# A nanobody interface with a Dabb family protein from Dyadobacter

The target, a Dabb family protein from Dyadobacter, has the sequence: MFVHNVFFWLKDKENEESRKALHAGLETLKGIESIVSVYIGTPASTRRPVIDASYDFAEIMIFDDEAGHDVYQIHPLHTKFVEDCAHLWEKVVIYDVEA

The starting nanobody (VHH) has the sequence: QVQLVESGGGLVQAGGSLRLSCAASGRTFNLAIMGWFRQAPGKEREIVGAINLGSGITYYADSVRGRVTISRDYAQNTVYLQMNSLKPEDTAVYYCAALEESYNPRTGKLKMKLYWGQGTQVTVSS

The two are predicted to dock like this:
Amino acid sequence: MFVHNVFFWLKDKENEESRKALHAGLETLKGIESIVSVYIGTPASTRRPVIDASYDFAEIMIFDDEAGHDVYQIHPLHTKFVEDCAHLWEKVVIYDVEA
Amino acid sequence: QVQLVESGGGLVQAGGSLRLSCAASGRTFNLAIMGWFRQAPGKEREIVGAINLGSGITYYADSVRGRVTISRDYAQNTVYLQMNSLKPEDTAVYYCAALEESYNPRTGKLKMKLYWGQGTQVTVSS
């Protein structure tokens, strides 16, 4: 199992239009056939010194293996998402997990 | 920057085989993944398979289960799609695709560029 965890920091996190655009862009990725499960969300309300709640959106994607993730990466929907939405964020951090 | 040229398509009888080639030229250093897609008349373009150019790991769509193999020739910057036991439903235009990825850790800027070949027709007669 390959888990692709992506965290986005928006350039203007108070801009409602930017938040809606990123969310809509992330939703388009659900059409990619190699995705087993996908979760799109925002920071939960939990606060502890160890919790990094500074990101604006998270995308958690589950694939059967690394090959499924590679299909997601080369998929036209994914490259269009980056083309359309990359200007919205100032930072992206990715944690890929093998289980 | 990157140009992809497919070859090897044509007309073949059901049960036959074809080997498609995709030659990559130009600035190929940052290509991470290459793949094969196909589009049948009236249908959406779909993945056939892909190869990670770093690890060599391959993926194959369920629809071609056990009938195709992707390989590469590092010296020629060429990726091949060997198709066996062809069926009429395999009739489509086959496209090579290559993903270029770059990331600047200083700026956080991610750029992805997907290159496509012109496509090569595969027709499988019954």

Residues are numbered sequentially along each chain, with no antibody numbering scheme. The site is a largely helical stretch of the target that presents acidic Glu66 and Asp70, polar Gln73, and nonpolar Ala67, Val71, Ile74 and Pro76. The binder meets it with all three CDR loops and part of its framework.

Nothing here is measured: the structures are computed, and each change in binding reflects a prediction model's assessment of the interface. Every design is made from, and compared with, the best one so far, called the parent.

## The surface around the target's Ile74

Valine in place of the binder's Ile33, in CDR1, is predicted to weaken binding. Both side chains rest against the target's Asp70 and Ile74, but valine is a carbon shorter and may fill the space less completely. The binder's Ile57 also loses contact with the target's Glu66. Isoleucine stays.

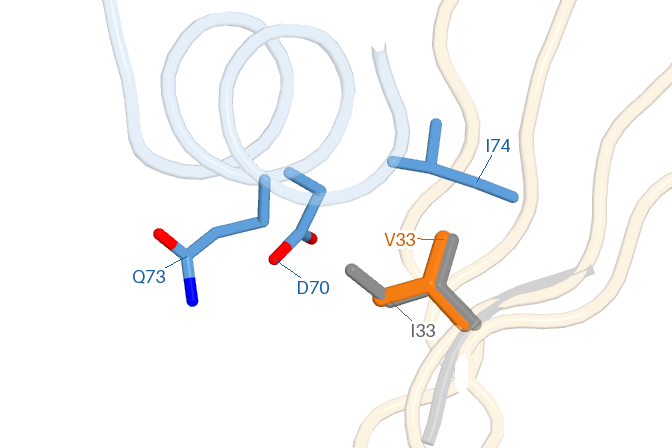
Valine in place of the binder's Ile33, near the target's Asp70, Gln73 and Ile74, with the old side chain gray, the new one orange and target residues blue. Only one of the repeated predictions is pictured each time, with dashes for its possible hydrogen bonds; the discussion ignores those that don't recur across predictions.

Computed against the parent, histidine in place of Leu114 in CDR3 is negative for binding. Leucine lies against the target's Pro76 and Thr79. Histidine keeps Thr79, exchanges Pro76 for Ile74 and hydrogen-bonds to the backbone of Gln73, while the binder's Ala97 takes over from Leu99 against Ile74. The new bond perhaps fails to repay the cost of placing a polar ring in nonpolar surroundings, and the parent is retained.

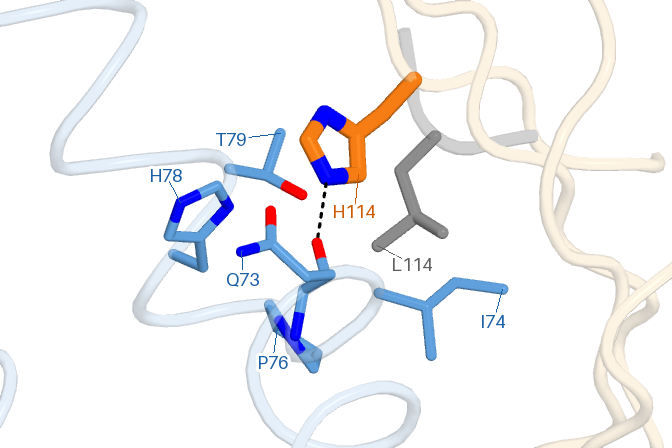
Histidine in place of the binder's Leu114, with the target's Gln73, Ile74, Pro76, His78 and Thr79.

With leucine in place of Ile33 and lysine in place of Gly35, both in CDR1, predicted binding comes out far weaker, and the complex cannot be placed reliably. In the parent, Gly35 only grazes the target's Ile74. A long, charged side chain may not fit there, although the altered branching at position 33 could also be responsible. Neither replacement is kept.

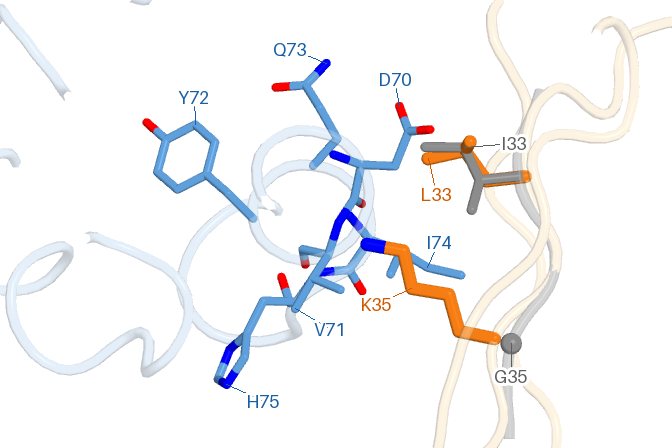
Leucine at binder position 33 and lysine at 35, laid onto the parent's pose beside target residues Asp70 to His75.

## CDR2 and CDR3 along the helical face

Introducing leucine in place of Tyr59 in CDR2, together with glutamate in place of Leu110 in CDR3, greatly lowers predicted affinity and leaves no dependable pose. Tyr59 covers the target's Ala67 and Val71, whereas Leu110 only brushes Val82 and Ala86. Either the loss of the flat ring or the new charge near nonpolar residues could be the cause, and both are discarded.

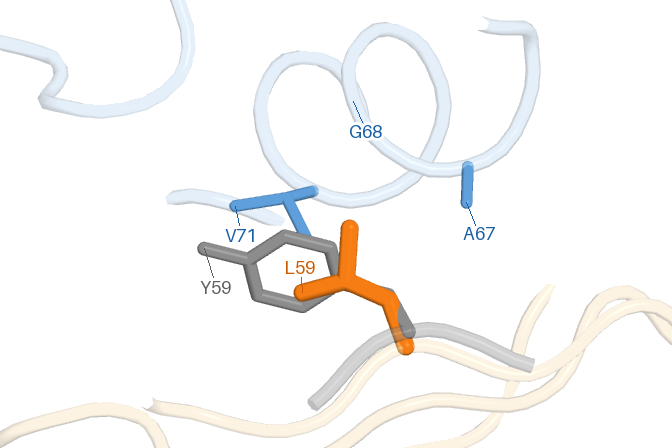
Leucine in place of the binder's Tyr59, with the target's Ala67, Gly68 and Val71.

Arginine in place of Ser55 in CDR2 leaves predicted binding essentially unchanged. Serine scarcely reaches the target's Glu66, and arginine forms a salt bridge with it. An exposed ion pair often gains little over the same charges in water, which may be the case here. The parent keeps its serine.

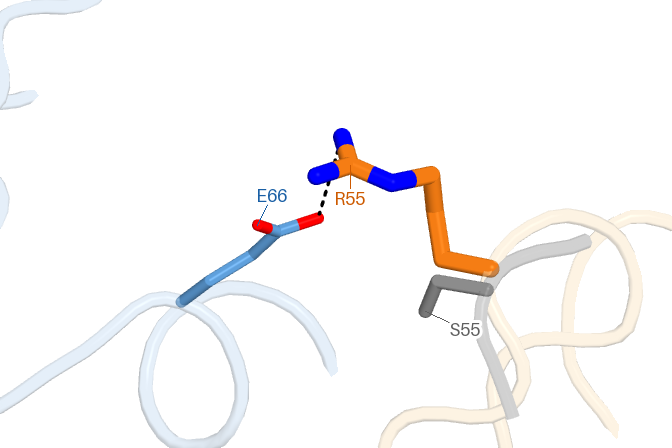
Arginine in place of the binder's Ser55, with the target's Glu66.

Computed against the parent, glutamine in place of Glu101 and valine in place of Leu114, both in CDR3, are together positive for binding. Glutamate hardly meets the target's Gln73, but the neutral amide, which can donate as well as accept, hydrogen-bonds to it. Valine sits against Ile74, giving up leucine's contacts with Pro76 and Thr79.

The wider interface also shifts. The binder's Phe37 gains the target's His75, Tyr59 gains Ser34, and Ile47 makes a backbone hydrogen bond to Glu33. Meanwhile, the binder's Asn52 loses its packing with Asp70, and Ile57 draws away from Glu66 and Ala67. The pair may let the binder settle differently, though this design cannot divide the credit. It becomes the parent.

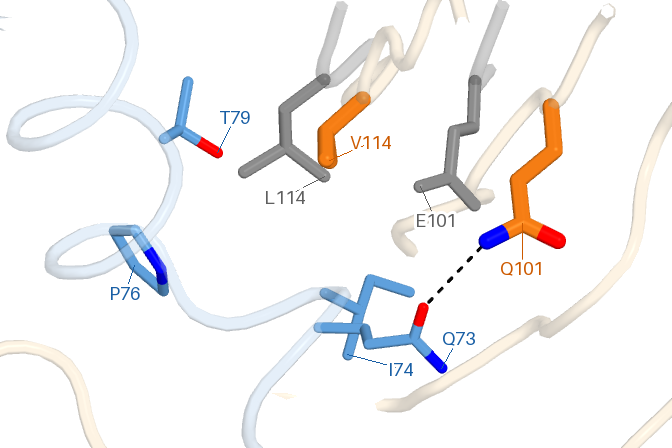
Valine in place of the binder's Leu114 and glutamine in place of Glu101, with the target's Gln73, Ile74, Pro76 and Thr79.

## CDR1 and CDR2 opposite the target's Ala67, Val71 and Ile74

With arginine in place of Ala50 in CDR2, modelled binding comes out far weaker than for the parent, and no credible complex emerges. Alanine makes only glancing contact with the target's Val71. Despite the acidic residues nearby, the space probably cannot hold a long, charged side chain, so alanine stays.

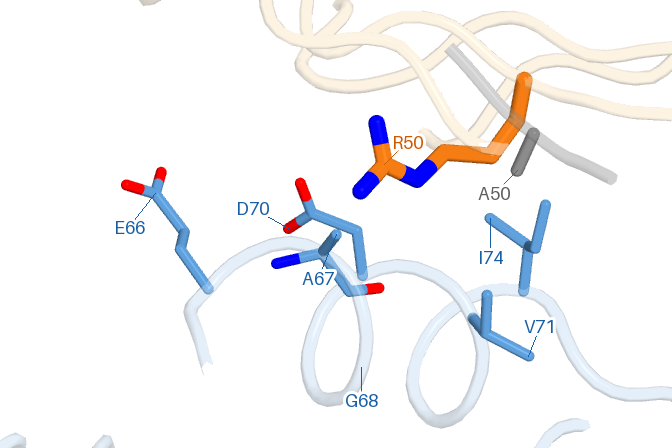
Arginine in place of the binder's Ala50, with the target's Glu66, Ala67, Gly68, Asp70, Val71 and Ile74.

Introducing phenylalanine in place of Met34 in CDR1 keeps predicted affinity about where it was. Both residues have only marginal contact with the target's Ile74, consistent with a position that usually points into the nanobody's own core. The replacement is not adopted.

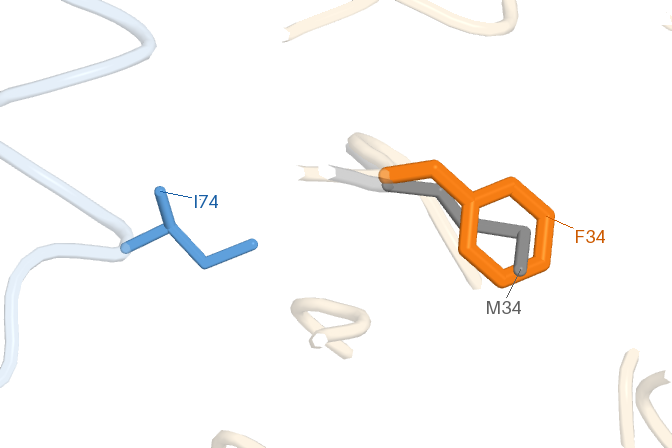
Phenylalanine in place of the binder's Met34, with the target's Ile74.

Valine in place of Ile57 in CDR2 is predicted to weaken binding. Each side chain just skims the target's Ala67, so the contacts do not explain the loss. The parent stands.

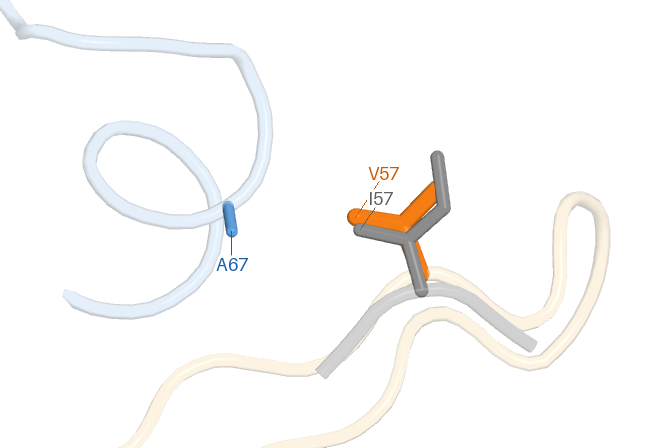
Valine in place of the binder's Ile57, with the target's Ala67.

Computed against the same parent, serine in place of Ile57 is positive for binding. The faint contact with Ala67 disappears, and serine holds no lasting contact with the target. Smaller size alone cannot account for the gain, given the result with valine. A polar residue may better suit this edge, or may ease the loop's conformation. Ser57 is carried forward.

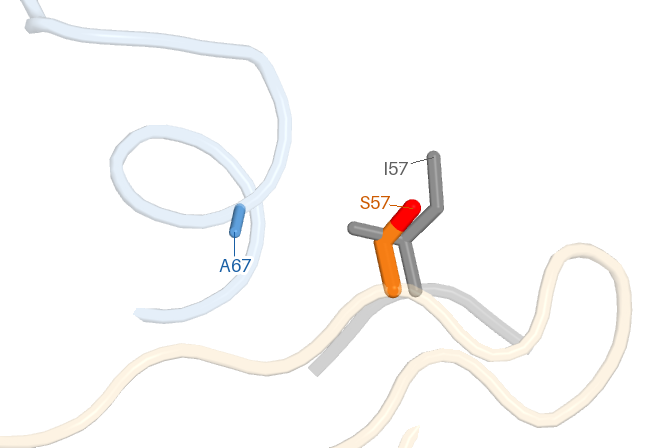
Serine in place of the binder's Ile57, with the target's Ala67.

With aspartate in place of Ile33, predicted binding comes out far weaker, and the pose becomes uncertain. Aspartate would bring negative charge up to the target's Asp70 while withdrawing nonpolar cover from Ile74, a plausible double penalty. Ile33 remains.

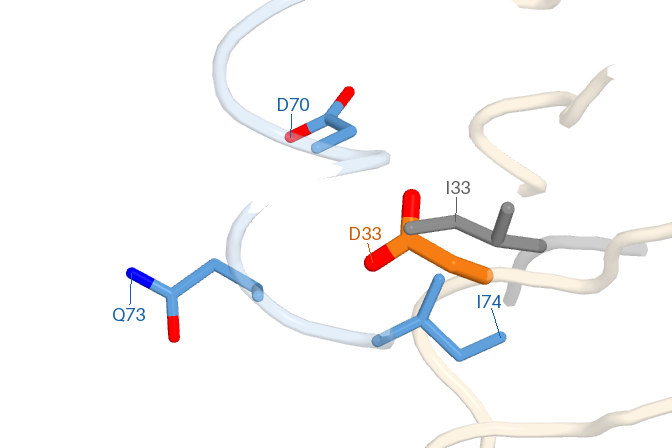
Aspartate in place of the binder's Ile33, with the target's Asp70, Gln73 and Ile74.

## The binder's seating between the target's Glu33 and Pro76

Introducing isoleucine in place of Ser57 and leucine in place of Val114, both starting residues, sharply lowers predicted affinity. Isoleucine regains the target's Ala67, and leucine moves from Ile74 back to Pro76 and Thr79. The binder loses Ile47's backbone bond to Glu33, Tyr59's contact with Ser34 and Met112's contact with Gln73.

Since Gln101 is still present, it appears insufficient to hold the newer arrangement. That arrangement first arose with Ile57 in place, so Val114 is its likely support, although both reversions may contribute to the decline. The parent is retained.

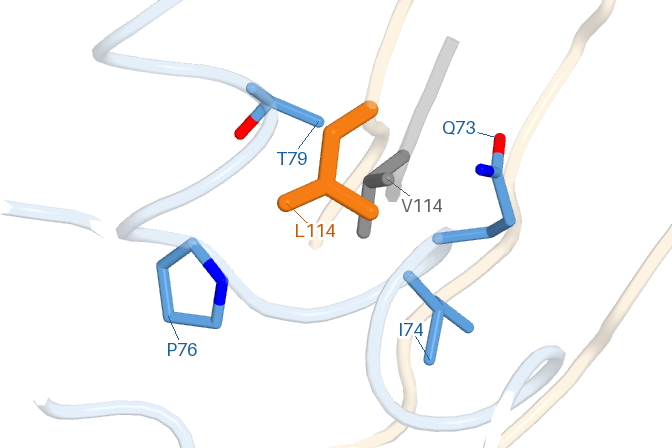
Leucine in place of the binder's Val114, with the target's Gln73, Ile74, Pro76 and Thr79.

## CDR2 and the target's Glu66 to Val71

Tyrosine in place of Ala50 is predicted to weaken binding severely, leaving no well-defined complex. Where alanine lightly meets the target's Val71, an uncharged ring fares as poorly as arginine did. This points to bulk as the shared difficulty, and alanine is kept.

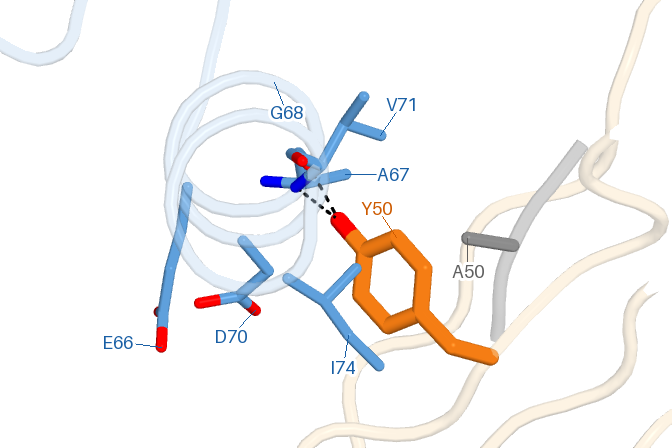
Tyrosine in place of the binder's Ala50, with the target's Glu66, Ala67, Gly68, Asp70, Val71 and Ile74.

Computed against the parent, phenylalanine in place of Tyr59 is flat for binding. Either ring spreads across the target's Ser34, Ala67, Gly68 and Val71, suggesting that the hydroxyl adds little. Tyrosine stays.

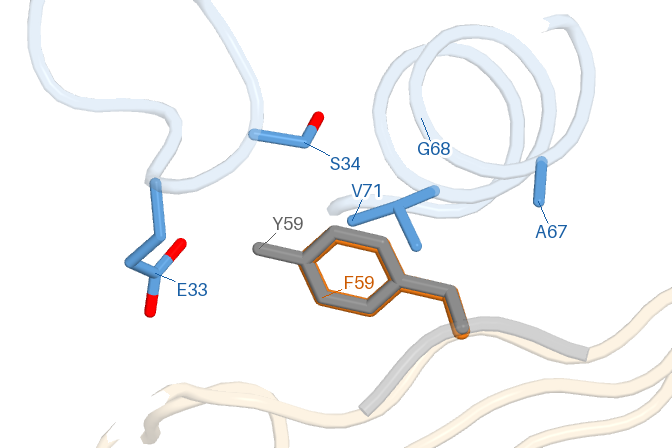
Phenylalanine in place of the binder's Tyr59, with the target's Glu33, Ser34, Ala67, Gly68 and Val71.

With arginine in place of Ser55, now in a parent carrying Ser57, Gln101 and Val114, predicted binding comes out stronger. Serine here has no persistent target contact. Arginine lies along the target's Glu66, hydrogen-bonds to its backbone, and forms salt bridges with both Glu66 and Asp70.

The same replacement was neutral when it made only the salt bridge to Glu66. The shifted seating, or room left by Ser57, may now allow the fuller engagement. This design becomes the parent.

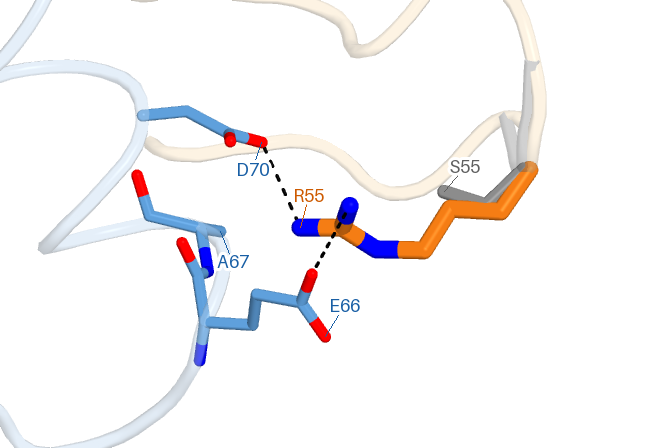
Arginine in place of the binder's Ser55, with the target's Glu66, Ala67 and Asp70.

Introducing isoleucine in place of Ala50 and tyrosine in place of Thr58, both in CDR2, lowers predicted affinity. Isoleucine presses against the target's Asp70 and Val71, while position 58 stays at the fringe of Ala67. The added contact may amount to crowding, though the tyrosine's effect cannot be separated. Neither is carried forward.

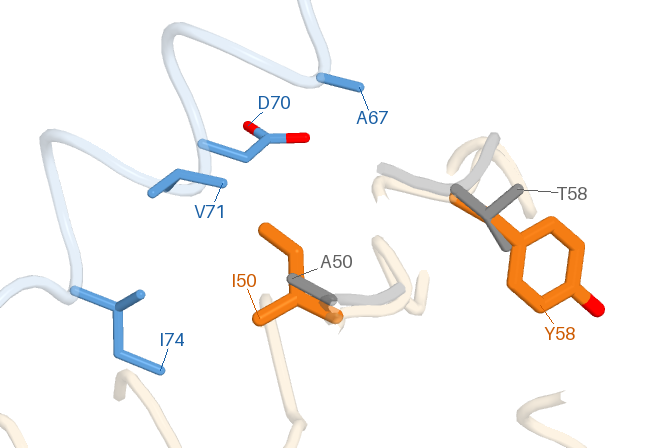
Isoleucine in place of the binder's Ala50 and tyrosine in place of Thr58, with the target's Ala67, Asp70, Val71 and Ile74.

Lysine in place of Gly35, combined with leucine in place of Ala50, is predicted to weaken binding greatly, and no trustworthy pose results. The original small residues only just reach the target's Ile74 and Val71, respectively. Enlarging both probably obstructs the binder's approach, but the share of each is unknown. The parent is unchanged.

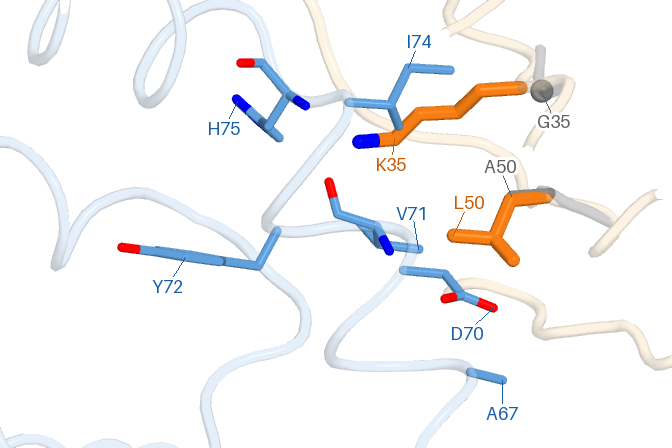
Leucine at binder position 50 and lysine at 35, laid onto the parent's pose beside the target's Ala67, Asp70, Val71, Tyr72, Ile74 and His75.

Computed against the parent, arginine in place of Tyr59 is strongly negative for binding. It preserves the contacts with the target's Ser34, Ala67, Gly68 and Val71 and adds salt bridges to Asp64 and Asp65. However, the binder's Ile47 loses its backbone bond to the target's Glu33, and the binder's Glu46 is no longer close to that like charge. A flexible, charged chain may support this side of the interface less well than a ring, even with repulsion relieved. Tyr59 is retained.

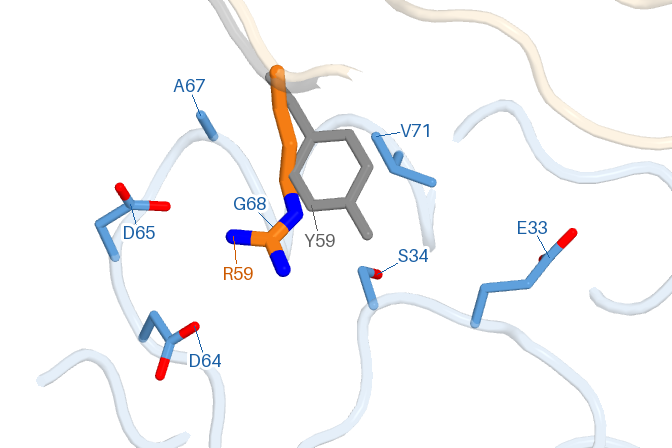
Arginine in place of the binder's Tyr59, with the target's Glu33, Ser34, Asp64, Asp65, Ala67, Gly68 and Val71.

## The assembled interface

The best design overall carries Arg55, Ser57, Gln101 and Val114. It is predicted to bind far better than the starting nanobody, with a confidently modelled interface.

Its sequence is: QVQLVESGGGLVQAGGSLRLSCAASGRTFNLAIMGWFRQAPGKEREIVGAINLGRGSTYYADSVRGRVTISRDYAQNTVYLQMNSLKPEDTAVYYCAALEQSYNPRTGKLKMKVYWGQGTQVTVSS

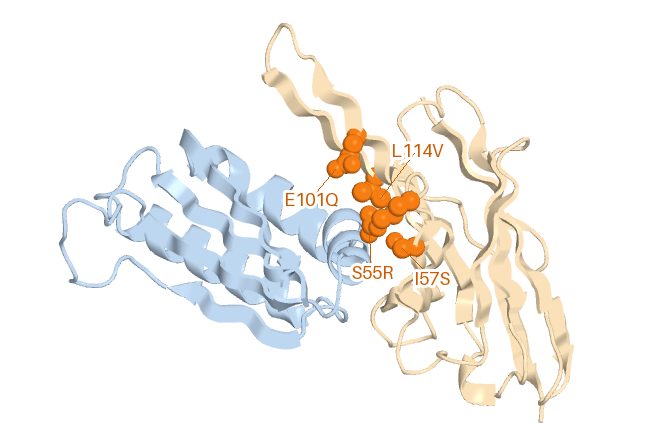
The whole final complex, with the target pale blue, the binder pale orange and side chains that differ from the start as orange spheres.

The predictions favor nonpolar cover for the target's Ile74, supplied by the binder's Ile33, Phe37, Ala97, Leu99 and Val114. Isoleucine is the preferred residue tested at 33, and the compact valine at 114 accompanies the better seating. Framework residues extend the surface: Phe37 and Trp116 meet the target's Pro76, and Ile47 meets Val71 and bonds through its backbone to Glu33. Binder position 59 favors an aromatic ring, tyrosine or phenylalanine, over the target's Ser34, Ala67, Gly68 and Val71.

Around this core, the favored design gives the target's polar groups matching partners. Arg55 helps when it can engage both Glu66 and Asp70, Asn52 hydrogen-bonds to Asp70, and Gln101 to Gln73. Serine is preferred at binder position 57, without any steady contact.

The predictions disfavor negative charge at binder position 33, histidine at 114, arginine at 59 and bulk at 50. Glycine is the cautious choice at 35, where lysine was tested only alongside other replacements. Added contacts, including salt bridges, appear to help only when they are compatible with the seating of the rest of the binder.